A nanobody against a molybdenum cofactor guanylyltransferase: reading the interface one substitution at a time

Start with a tyrosine. It sits on a strand of the target, the only tyrosine in the patch this binder covers, and it offers a broad aromatic face amid a mostly polar, often acidic surface. What should a binder put against it, and against the charged helix and loops nearby?

The target is a probable molybdenum cofactor guanylyltransferase from Bacilli, possibly one domain of it. Such enzymes attach a GMP unit to the molybdenum cofactor.

Target sequence: MGNIAGLLLAGGQSRRFGSPKAFLRMDEKYFYQYSVDSLREITVSIVMITNTELKALFDEEADDLAIITDNEYFKGAGPLAGMYTGMEYLSADWYITAPIDVPFINTAIFHTLLSYEKENIDAVVPVVSGEIQPLISIYHHSVKEVILEQLQKEILSVHRLLENLNVRYIPMKEEKCFYNINLREDYYKWIAGPKNENN

The binder is a nanobody, a single antibody domain that makes contact through three loops, CDR1, CDR2 and CDR3. Residues are numbered straight along each chain.

Starting binder sequence: QVQLVESGGGLVQAGGSLRLSCTASGYTVSDKNMAWYRQAPGKERELVAAIFGNGRTKYADSVKGRFTISRDNTKNTVSLQMDSLKPEDTAVYYCNAQSIDPETGLFSEFWGQGTQVTVSS

Modelled complex:
């Protein structure tokens, strides 16, 4: 098992939510802190990749976390730009990706993914309830060149990236760990929830 | 409904050649991950060759330089040209396709029924 780095993908803002999701809380912790804590147990280095607006907010709140913005050439090009930027910033054999809006994530998921790491595999991607989870995955460092080629062609889709890679897809049953809190309805359902079943 | 149908298998002498073909219906092979796997008696199924959406290819070490995977979008087929065949290449060969629904992210995997390749010494 080589050097492993963590890439926190925070480049998008949910306009449906109305405010930065990164600063919502669960159990006295910010959402992004759950991802950071999960990655720290298993990586030697972590970087968050975000936009200029959100970086300014993080510089006021976060400490001991490297926070950068997308490569200028690919600014605004979605998760692939963030992944490329992070892979340029941190040198590693493998990269673990995680978004900042998955407060139920835990390190056990990443241990499972790393158990399938092998030579000639470019990525290990969970499949949960039949759906791929490419932003909570591991990527071999050679994927950086494939991402670059795709970005230069202005093909921004992560699923299109996976179609260019040798991917090991792993069915996983831990559905809650993969929940993105993207809408206020998600927040009420999973975070604010029923109060002792007296709603 | 997706179907993958392999053809081109058979008996061949060592040093000979065969060309396997996988014809897809209900599935478009262009820009998709397609692969050939093989399984010999008493062994686990193993990757032989893959062709990815961007045209890149990958081969098992045991077949590099002897086998060539290719795609024909007009015939909706993926082929495996097998040259310099060895008795060790004897196996059932399977075509494999993977699909990701671009709207839902739903993952699907499809297999053909396989075609026998037998290489006599």
């Amino acid at each position: 098992m080589g050097n492993i780095a963590g890439l926190l993908l925070a480049g998008g803002q949910s306009r449906r939510f109305g405010s930065p999701k990164a600063f919502l809380r669960m159990d006295e912790k910010y959402f992004y802190q759950y991802s950071v804590d999960s990655l720290r147990e298993i990586t030697v280095s972590i970087v968050m990749i975000t936009n200029t607006e959100l970086k300014a907010l993080f510089d006021e709140e976060a400490d001991d976390l490297a926070i950068i913005t997308d490569n200028e050439y690919f600014k605004g090009a979605g998760p692939l730009a963030g992944m490329y930027t992070g892979m340029e910033y941190l040198s590693a054999d493998w990269y673990i990706t995680a978004p900042i809006d998955v407060p139920f994530i835990n390190t056990a998921i990443f241990h499972t993914l790393l158990s399938y790491e092998k030579e000639n595999i470019d990525a290990v991607v969970p499949v949960v309830s039949g759906e791929i989870q490419p932003l909570i995955s591991i990527y071999h460092h050679s994927v950086k060149e494939v991402i670059l080629e795709q970005l230069q062609k202005e093909i921004l889709s992560v699923h299109r990236l996976l179609e260019n890679l040798n991917v090991r897809y792993i069915p996983m049953k831990e559905e809650k760990c993969f929940y993105n809190i993207n809408l206020r309805e998600d927040y009420y359902k999973w975070i604010a929830g029923p109060k002792n079943e007296n709603n | 409904q997706v179907q993958l149908v392999e053809s081109g298998g058979g008996l061949v002498q060592a040093g000979g050649s065969l060309r396997l073909s996988c014809t897809a219906s209900g599935y478009t092979v262009s820009d998709k991950n397609m692969a050939w796997y093989r399984q010999a008696p008493g062994k686990e199924r193993e990757l032989v060759a893959a062709i990815f959406g961007n045209g890149r290819t990958k081969y098992a070490d045991s077949v590099k330089g002897r086998f060539t995977i290719s795609r024909d979008n007009t015939k909706n087929t993926v082929s495996l040209q097998m040259d310099s065949l060895k008795p060790e290449d004897t196996a059932v060969y399977y075509c494999n396709a993977q699909s990701i629904d671009p709207e839902t992210g739903l993952f699907s995997e499809f297999w053909g029924q396989g075609t026998q390749v037998t290489v006599s010494s």

The tyrosine is Y169. In the starting model, the binder's CDR3 residues Q98, I100 and F107 lie against it. CDR2 runs along the target's 162–166 stretch and reaches N120 and D122, while CDR1 meets E163. All structures and outcomes here are computed estimates, and only experiments could confirm them; whether any of these designs really binds is unknown. Each variant is compared with the working design, which is replaced only when a variant is predicted to do better.

Problem: K58 is in CDR2. Its side chain hydrogen-bonds to the backbone of the target's N120 and forms a salt bridge with D122. Is K58R expected to enhance affinity or reduce it?

Solution: Expected to do neither; the variant ranks about level, and the working design keeps K58. R58 makes the same hydrogen bond and the same salt bridge. Both side chains are long and positive, which probably explains the tie.

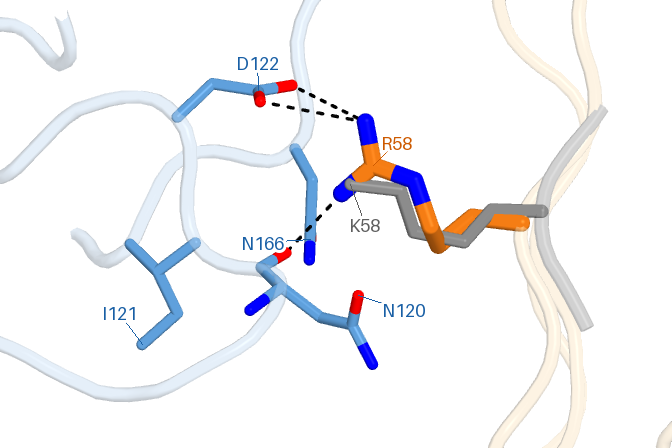
Close-up of K58R, with the old side chain in gray, the new one in orange and target residues N120, I121, D122 and N166 in blue. The close-ups each come from a single predicted structure, whose polar contacts are dashed; the text counts only contacts that most of the models share.

Problem: I100, in CDR3, nestles among the target's I132, H159, L162 and Y169. Claim: the I100V variant is predicted to bind better than the working design. Agree or disagree?

Solution: Disagree; it is predicted to bind worse, and I100 stays. V100 still meets I132 and H159 but no longer reaches L162 or Y169. Valine is one carbon shorter, so the likely cost is lost hydrophobic contact.

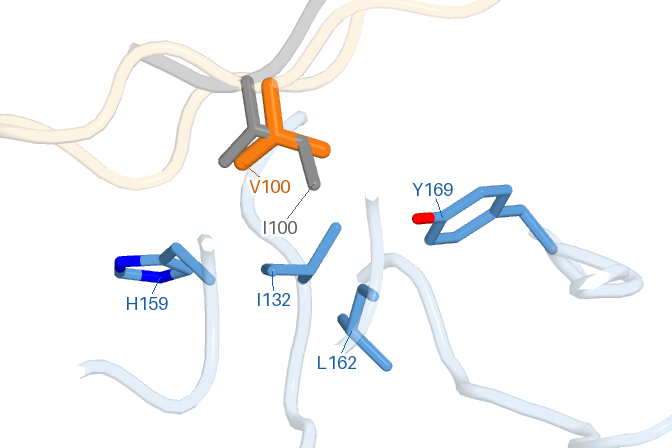
Close-up of I100V, with target residues I132, H159, L162 and Y169.

Problem: G53, in CDR2, has no side chain to offer. Its backbone hydrogen-bonds to the backbone of the target's E163. Does G53Y undermine what the working design already does well?

Solution: No, it is predicted to build on it, and the working design now carries Y53. The tyrosine lies against R160, E163 and N164, in place of the backbone bond. Elsewhere the binder's N33 gains a bond to the backbone of E163, Y37 one to N166, and E44 a salt bridge with K118, while N54 loses its backbone bond to N164 and its packing there. The likely gain is a large aromatic surface where there was none.

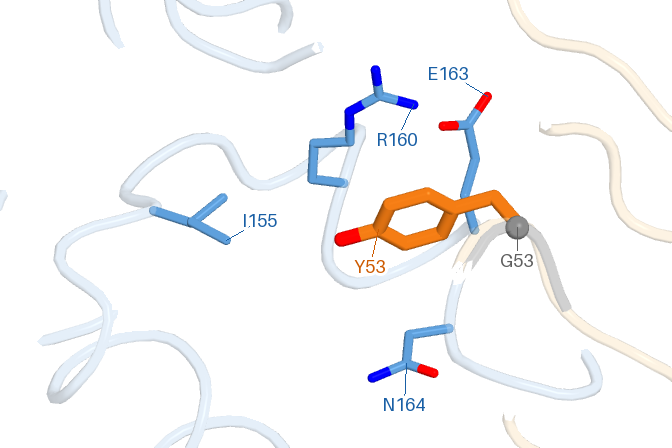
Close-up of G53Y, the old binder laid onto the new pose, with target residues I155, R160, E163 and N164.

Problem: R56, also in CDR2, uses its side chain to hydrogen-bond with N164, at both the backbone and the side chain. Could R56H strengthen the predicted hold on the target?

Solution: No, it likely weakens it, and by a wide margin; R56 stays. The model does not place the variant reliably, so no new contacts can be read from it. Histidine is shorter and mostly uncharged at neutral pH, so it may be unable to replace what arginine does here.

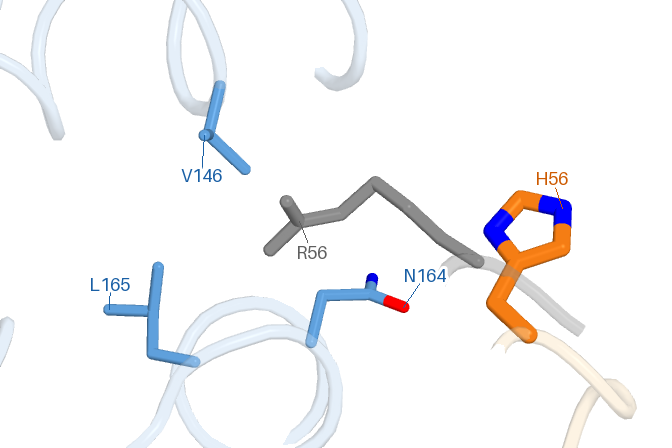
Close-up of R56H, with target residues V146, N164 and L165.

Problem: Three substitutions arrive together: N33P in CDR1, Q98R and G105Y in CDR3. N33 bonds through its side chain to the backbone of E163 and L165 and rests against E163. Q98 bonds to the backbone of V167 and lies against Y169. G105 pairs backbone to backbone with I132. Any binding benefit from the set?

Solution: Yes, a predicted benefit, and all three are carried forward. P33 keeps only its contact with E163, R98 keeps both of Q98's contacts, and Y105 keeps the backbone pairing while adding contact with I132 and P134. P102 newly meets H159, and N54 regains its backbone bond and packing at N164, though the Y37 bond to N166 and the E44 salt bridge are gone. Added contact around CDR3 may outweigh the losses, but the trio cannot be split into individual credits.

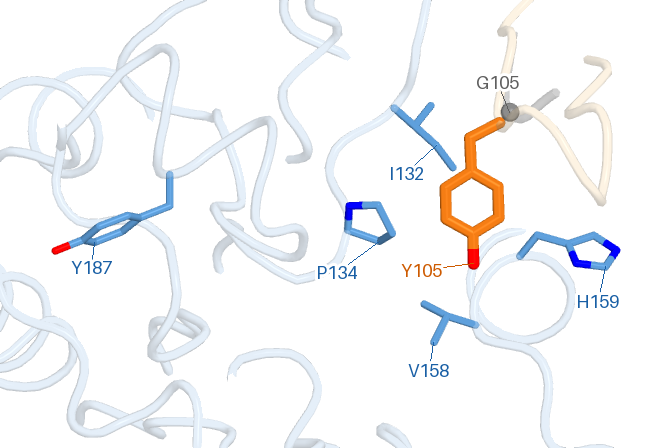
Close-up of G105Y, with target residues I132, P134, V158, H159 and Y187.

Problem: F107, in CDR3, covers V127, I132 and Y169, and its backbone pairs with that of G130. Is F107A expected to enhance affinity or reduce it?

Solution: Expected to reduce it, severely; F107 stays. A107 keeps the backbone pairing with G130 but loses every side-chain contact. The aromatic ring therefore seems to matter far more than the backbone bond alone.

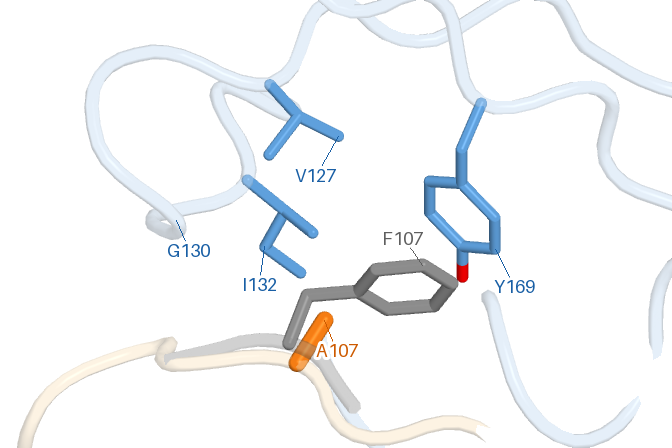
Close-up of F107A, with target residues V127, G130, I132 and Y169.

Problem: Return to K58, which now also rests against N120 in addition to its backbone bond there and its salt bridge with D122. Claim: the K58L variant is predicted to bind better than the working design. Agree or disagree?

Solution: Disagree; it is predicted to be about equal, so K58 remains. L58 gives up the hydrogen bond and the salt bridge, and lies against N120 and N166 instead. Greasy contact may roughly offset the lost polar ones.

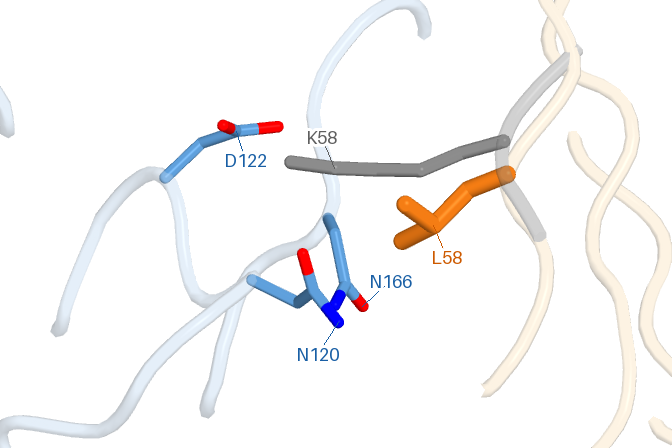
Close-up of K58L, with target residues N120, D122 and N166.

Problem: D31, in CDR1, makes only slight contact with the target's R160. Does D31H undermine what the working design already does well?

Solution: No, it is predicted to keep pace, and D31 is retained. H31 makes no lasting contact, and Y53 loses its contact with N164. Although aspartate and arginine carry opposite charges, the contact was probably too slight to count for much.

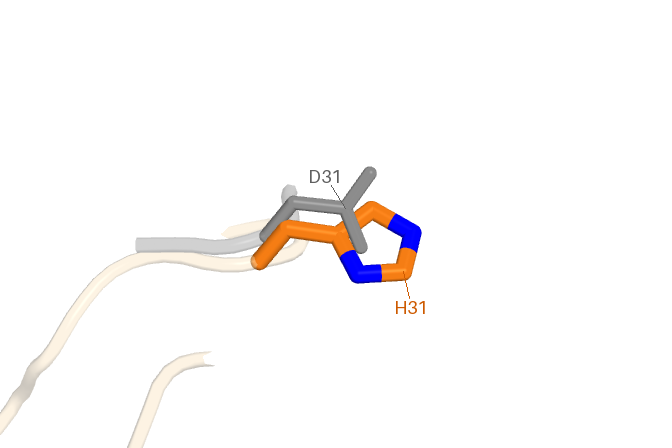
Close-up of D31H; no target residue is close enough to be drawn.

Problem: P102, in CDR3, sits against H159 on the target's helix. Could P102I strengthen the predicted hold?

Solution: No, it likely reduces binding, and P102 stays. I102 still touches H159, but the neighboring I100 no longer does. The bulkier, differently shaped side chain may disturb its neighbor, though the contacts explain the result only in part.

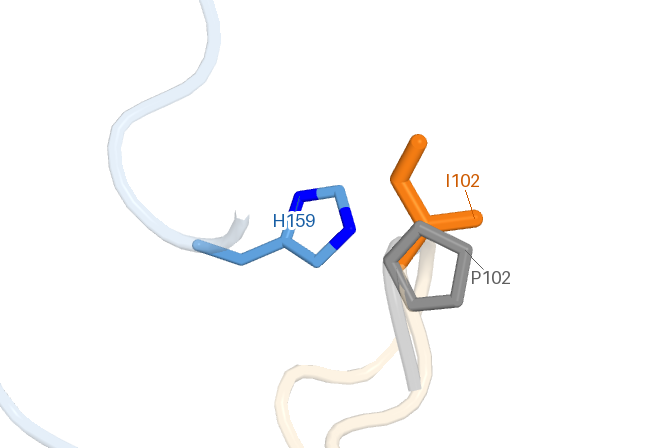
Close-up of P102I, with target residue H159.

Problem: F52, in CDR2, lies across E163, N164, L165 and N166. Any binding benefit from F52R?

Solution: None; it is predicted to be a serious liability, and F52 stays. R52 does find polar partners, a salt bridge with D122 and a side-chain bond to the backbone of N164, and it still touches N164. But contact with E163, L165 and N166 goes, and K58 loses its bond to N120. The new charge apparently cannot pay for the missing aromatic surface.

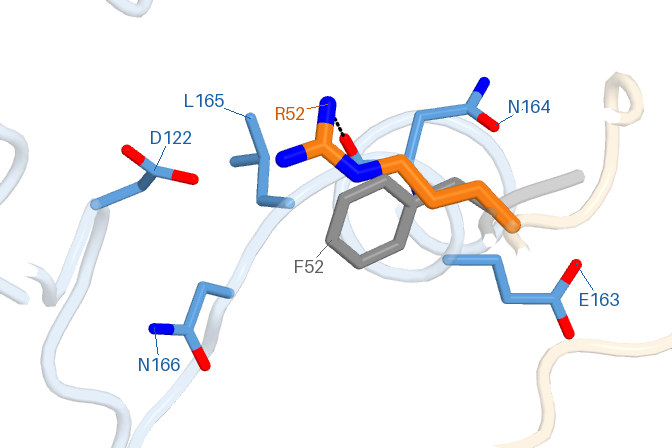
Close-up of F52R, with target residues D122, E163, N164, L165 and N166.

Problem: Y53 now lies against R160, E163 and N164, and its backbone hydrogen-bonds to both E163 and N164. Is Y53D expected to enhance affinity or reduce it?

Solution: Expected to reduce it; Y53 stays. D53 forms a salt bridge with R160 and keeps the backbone bond to N164, but it brings a negative charge close to the equally negative E163. That repulsion, together with the lost aromatic contact, probably outweighs the salt bridge.

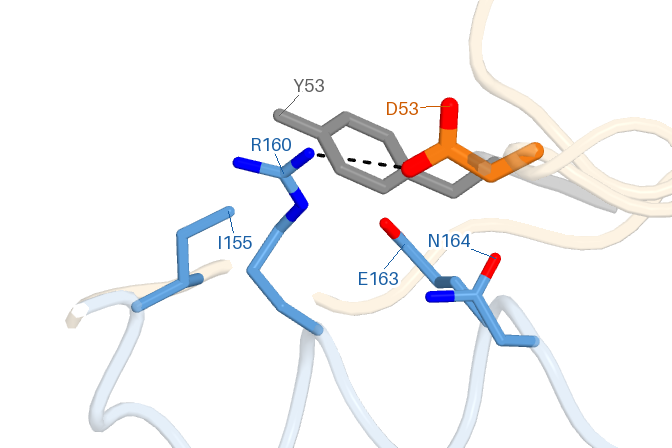
Close-up of Y53D, with target residues I155, R160, E163 and N164.

Problem: L106, in CDR3, rests on the target loop at G130 and E131. Claim: the L106N variant is predicted to bind better than the working design. Agree or disagree?

Solution: Disagree; it is predicted to be about equal, and L106 remains. N106 makes only slight contact with the same two residues. A glycine and a charged glutamate give leucine little greasy surface to cover, so losing it may cost little.

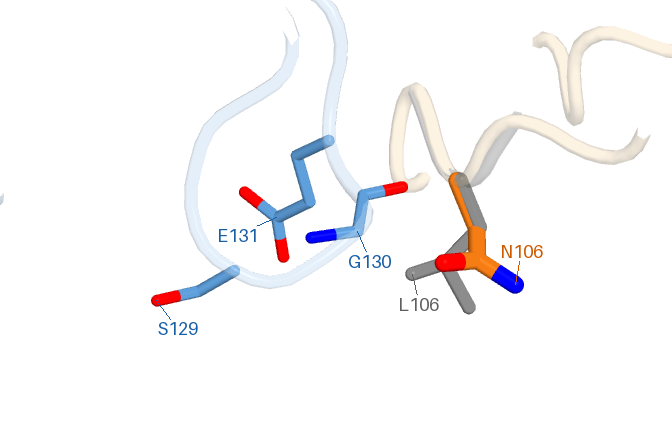
Close-up of L106N, with target residues S129, G130 and E131.

Problem: K58R comes round again, in a binder that has since gained Y53, P33, R98 and Y105. K58 bonds to the backbone of N120, touches its side chain and forms a salt bridge with D122. Does K58R undermine what the working design already does well?

Solution: No, this time it is predicted to build on it, and R58 is carried forward. The arginine keeps all of K58's contacts and adds a hydrogen bond to N120's side chain, while Y105 gains contact with H159. Arginine can make more hydrogen bonds than lysine, which may be the advantage. The same substitution was level earlier, so its value seems to depend on its surroundings.

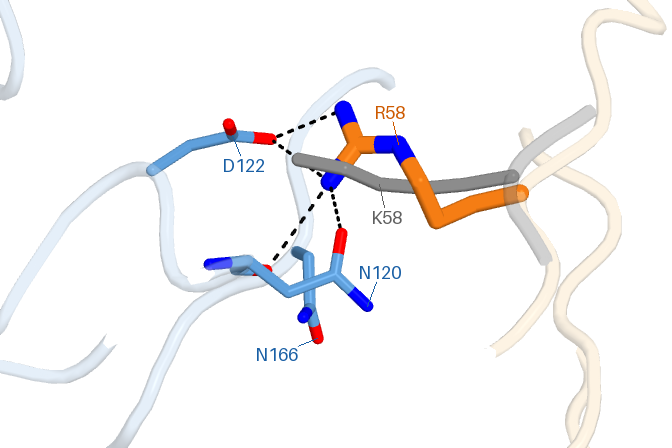
Close-up of K58R in the later binder, with target residues N120, D122 and N166.

Problem: Three more substitutions come together: P33I in CDR1, N54D and Y59E in CDR2. P33 touches E163, N54 touches N164 and bonds to it through its backbone, and Y59 has slight contact with N120. Could the set strengthen the predicted hold?

Solution: No, it likely reduces binding, and none is kept. I33 and D54 preserve the old contacts, while E59 has no lasting one. R58 loses both hydrogen bonds to N120, and Y105 loses H159. Two added negative charges near an acidic surface may be unwelcome, but no single substitution can be blamed.

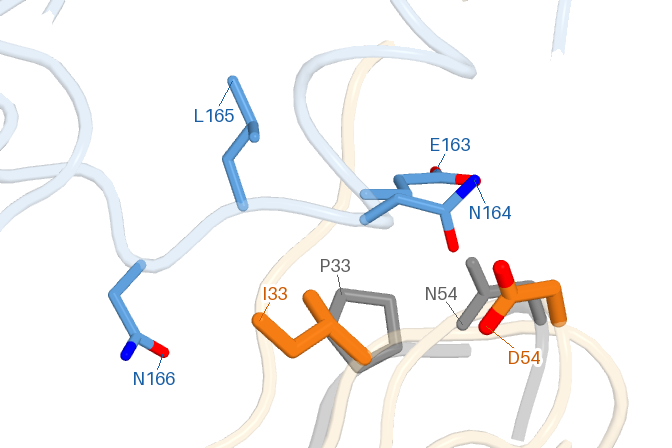
Close-up of N54D and P33I, with target residues E163, N164, L165 and N166.

Problem: Y105, in CDR3, spans I132, P134 and H159, with its backbone paired to I132. Any binding benefit from Y105V?

Solution: None; it is a predicted liability, and Y105 stays. V105 keeps the backbone pairing and touches E131 and I132, but loses P134 and H159. P102 also loses H159, and L106 loses E131. Valine is probably too small to cover the same ground.

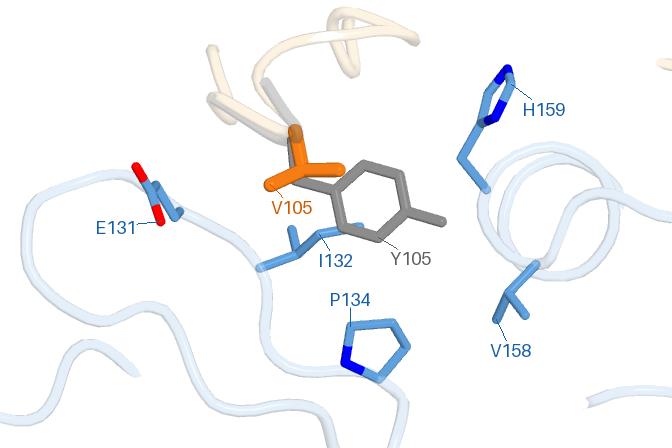
Close-up of Y105V, with target residues E131, I132, P134, V158 and H159.

Problem: R56 has shifted as the binder changed, and now makes only slight contact with the target's E149. Is R56L expected to enhance affinity or reduce it?

Solution: Expected to reduce it, so R56 stays. L56 has no lasting contact, and in CDR3, Y105 loses H159 and L106 loses G130. Removing a positive charge near a glutamate may contribute, but such slight contact does not fully explain the drop.

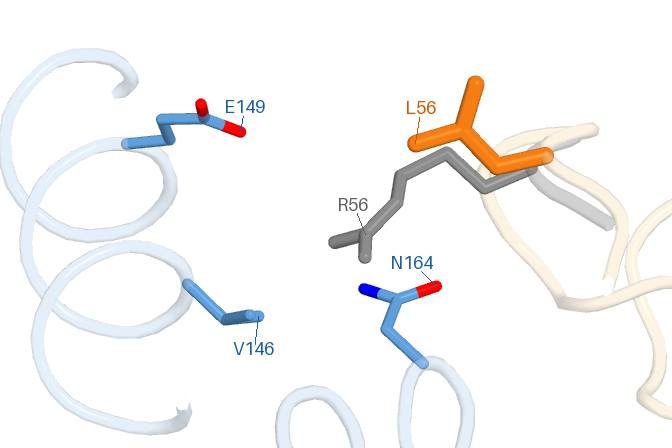
Close-up of R56L, with target residues V146, E149 and N164.

Problem: A last trio falls entirely in CDR2: Y53F, N54A and R56Q. Y53 covers R160, E163 and N164 and pairs its backbone with E163; N54 touches N164 and bonds to it through its backbone; R56 grazes E149. Claim: this variant is predicted to bind better than the working design. Agree or disagree?

Solution: Disagree; it is predicted to bind worse, and all three are dropped. F53 keeps R160, E163 and the backbone pairing, and gains a backbone bond to N164, but its side chain leaves N164. A54 keeps only its backbone bond, and Q56 makes slight contact with E149 and N164. Less side-chain contact at N164 is a plausible cause, but the shares cannot be separated.

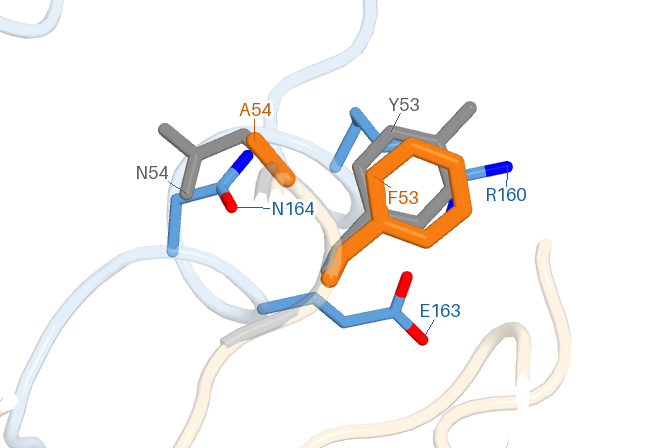
Close-up of Y53F and N54A, with target residues R160, E163 and N164.

Problem: R58 now bonds to N120 at both backbone and side chain, rests against it, and forms a salt bridge with D122. Does R58H undermine what the working design already does well?

Solution: Yes, it is predicted to undermine it, and R58 stays. H58 keeps only its contact with N120, and Y105 loses H159. The missing polar contacts probably matter, yet K58L gave up similar ones without a predicted loss; leucine, unlike histidine, also reached N166.

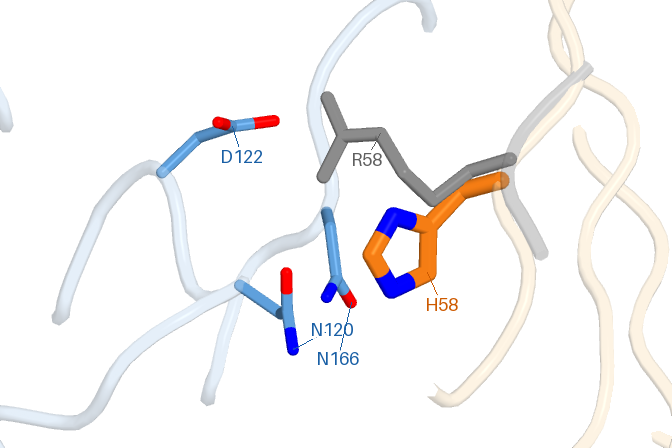
Close-up of R58H, with target residues N120, D122 and N166.

The best design overall is therefore the one that took up K58R on its second appearance. It differs from the start by N33P, G53Y, K58R, Q98R and G105Y, and is predicted to be far better than the start.

Final binder sequence: QVQLVESGGGLVQAGGSLRLSCTASGYTVSDKPMAWYRQAPGKERELVAAIFYNGRTRYADSVKGRFTISRDNTKNTVSLQMDSLKPEDTAVYYCNARSIDPETYLFSEFWGQGTQVTVSS

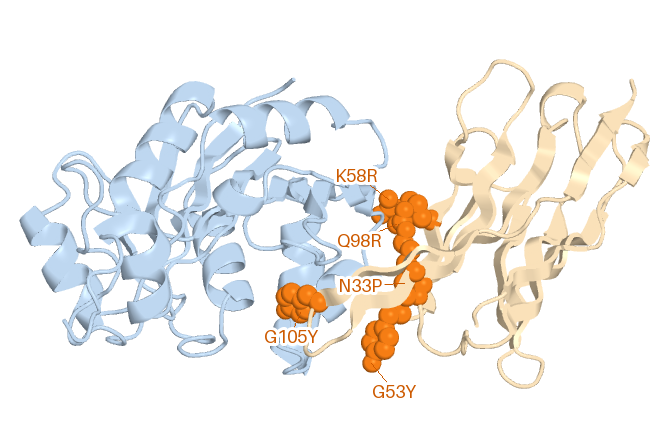
The whole final complex, with the target in pale blue, the binder in pale orange, and the side chains that differ from the start as orange spheres.

What, then, does this target want from a binder? The predictions favor aromatic side chains at two positions above all: F107 over V127, I132 and Y169, and F52 along N164, L165 and N166. Alanine at the first and arginine at the second are each predicted to be far worse.

Around these, they favor tyrosine at 53, beside R160, E163 and N164, over glycine or aspartate. Tyrosine at 105 is favored over valine, though its original gain came in a trio. Isoleucine at 100 and proline at 102 are each favored over the one alternative tried.

Positive charge is favored at two places. Arginine at 58 suits N120 and D122, although its edge over lysine appears only in the later binder, where histidine does worse. Arginine at 56 is favored over histidine and leucine, for reasons the contacts leave partly open.

Positions 31 and 106 look tolerant of the single changes tried. At 33, 54, 59 and 98, substitutions came only in groups, so their separate worth remains unknown.

What to avoid? The predictions disfavor trimming side chains that fill the surface around I132 and H159, placing an acid beside E163, and giving up broad aromatic contact for a new salt bridge.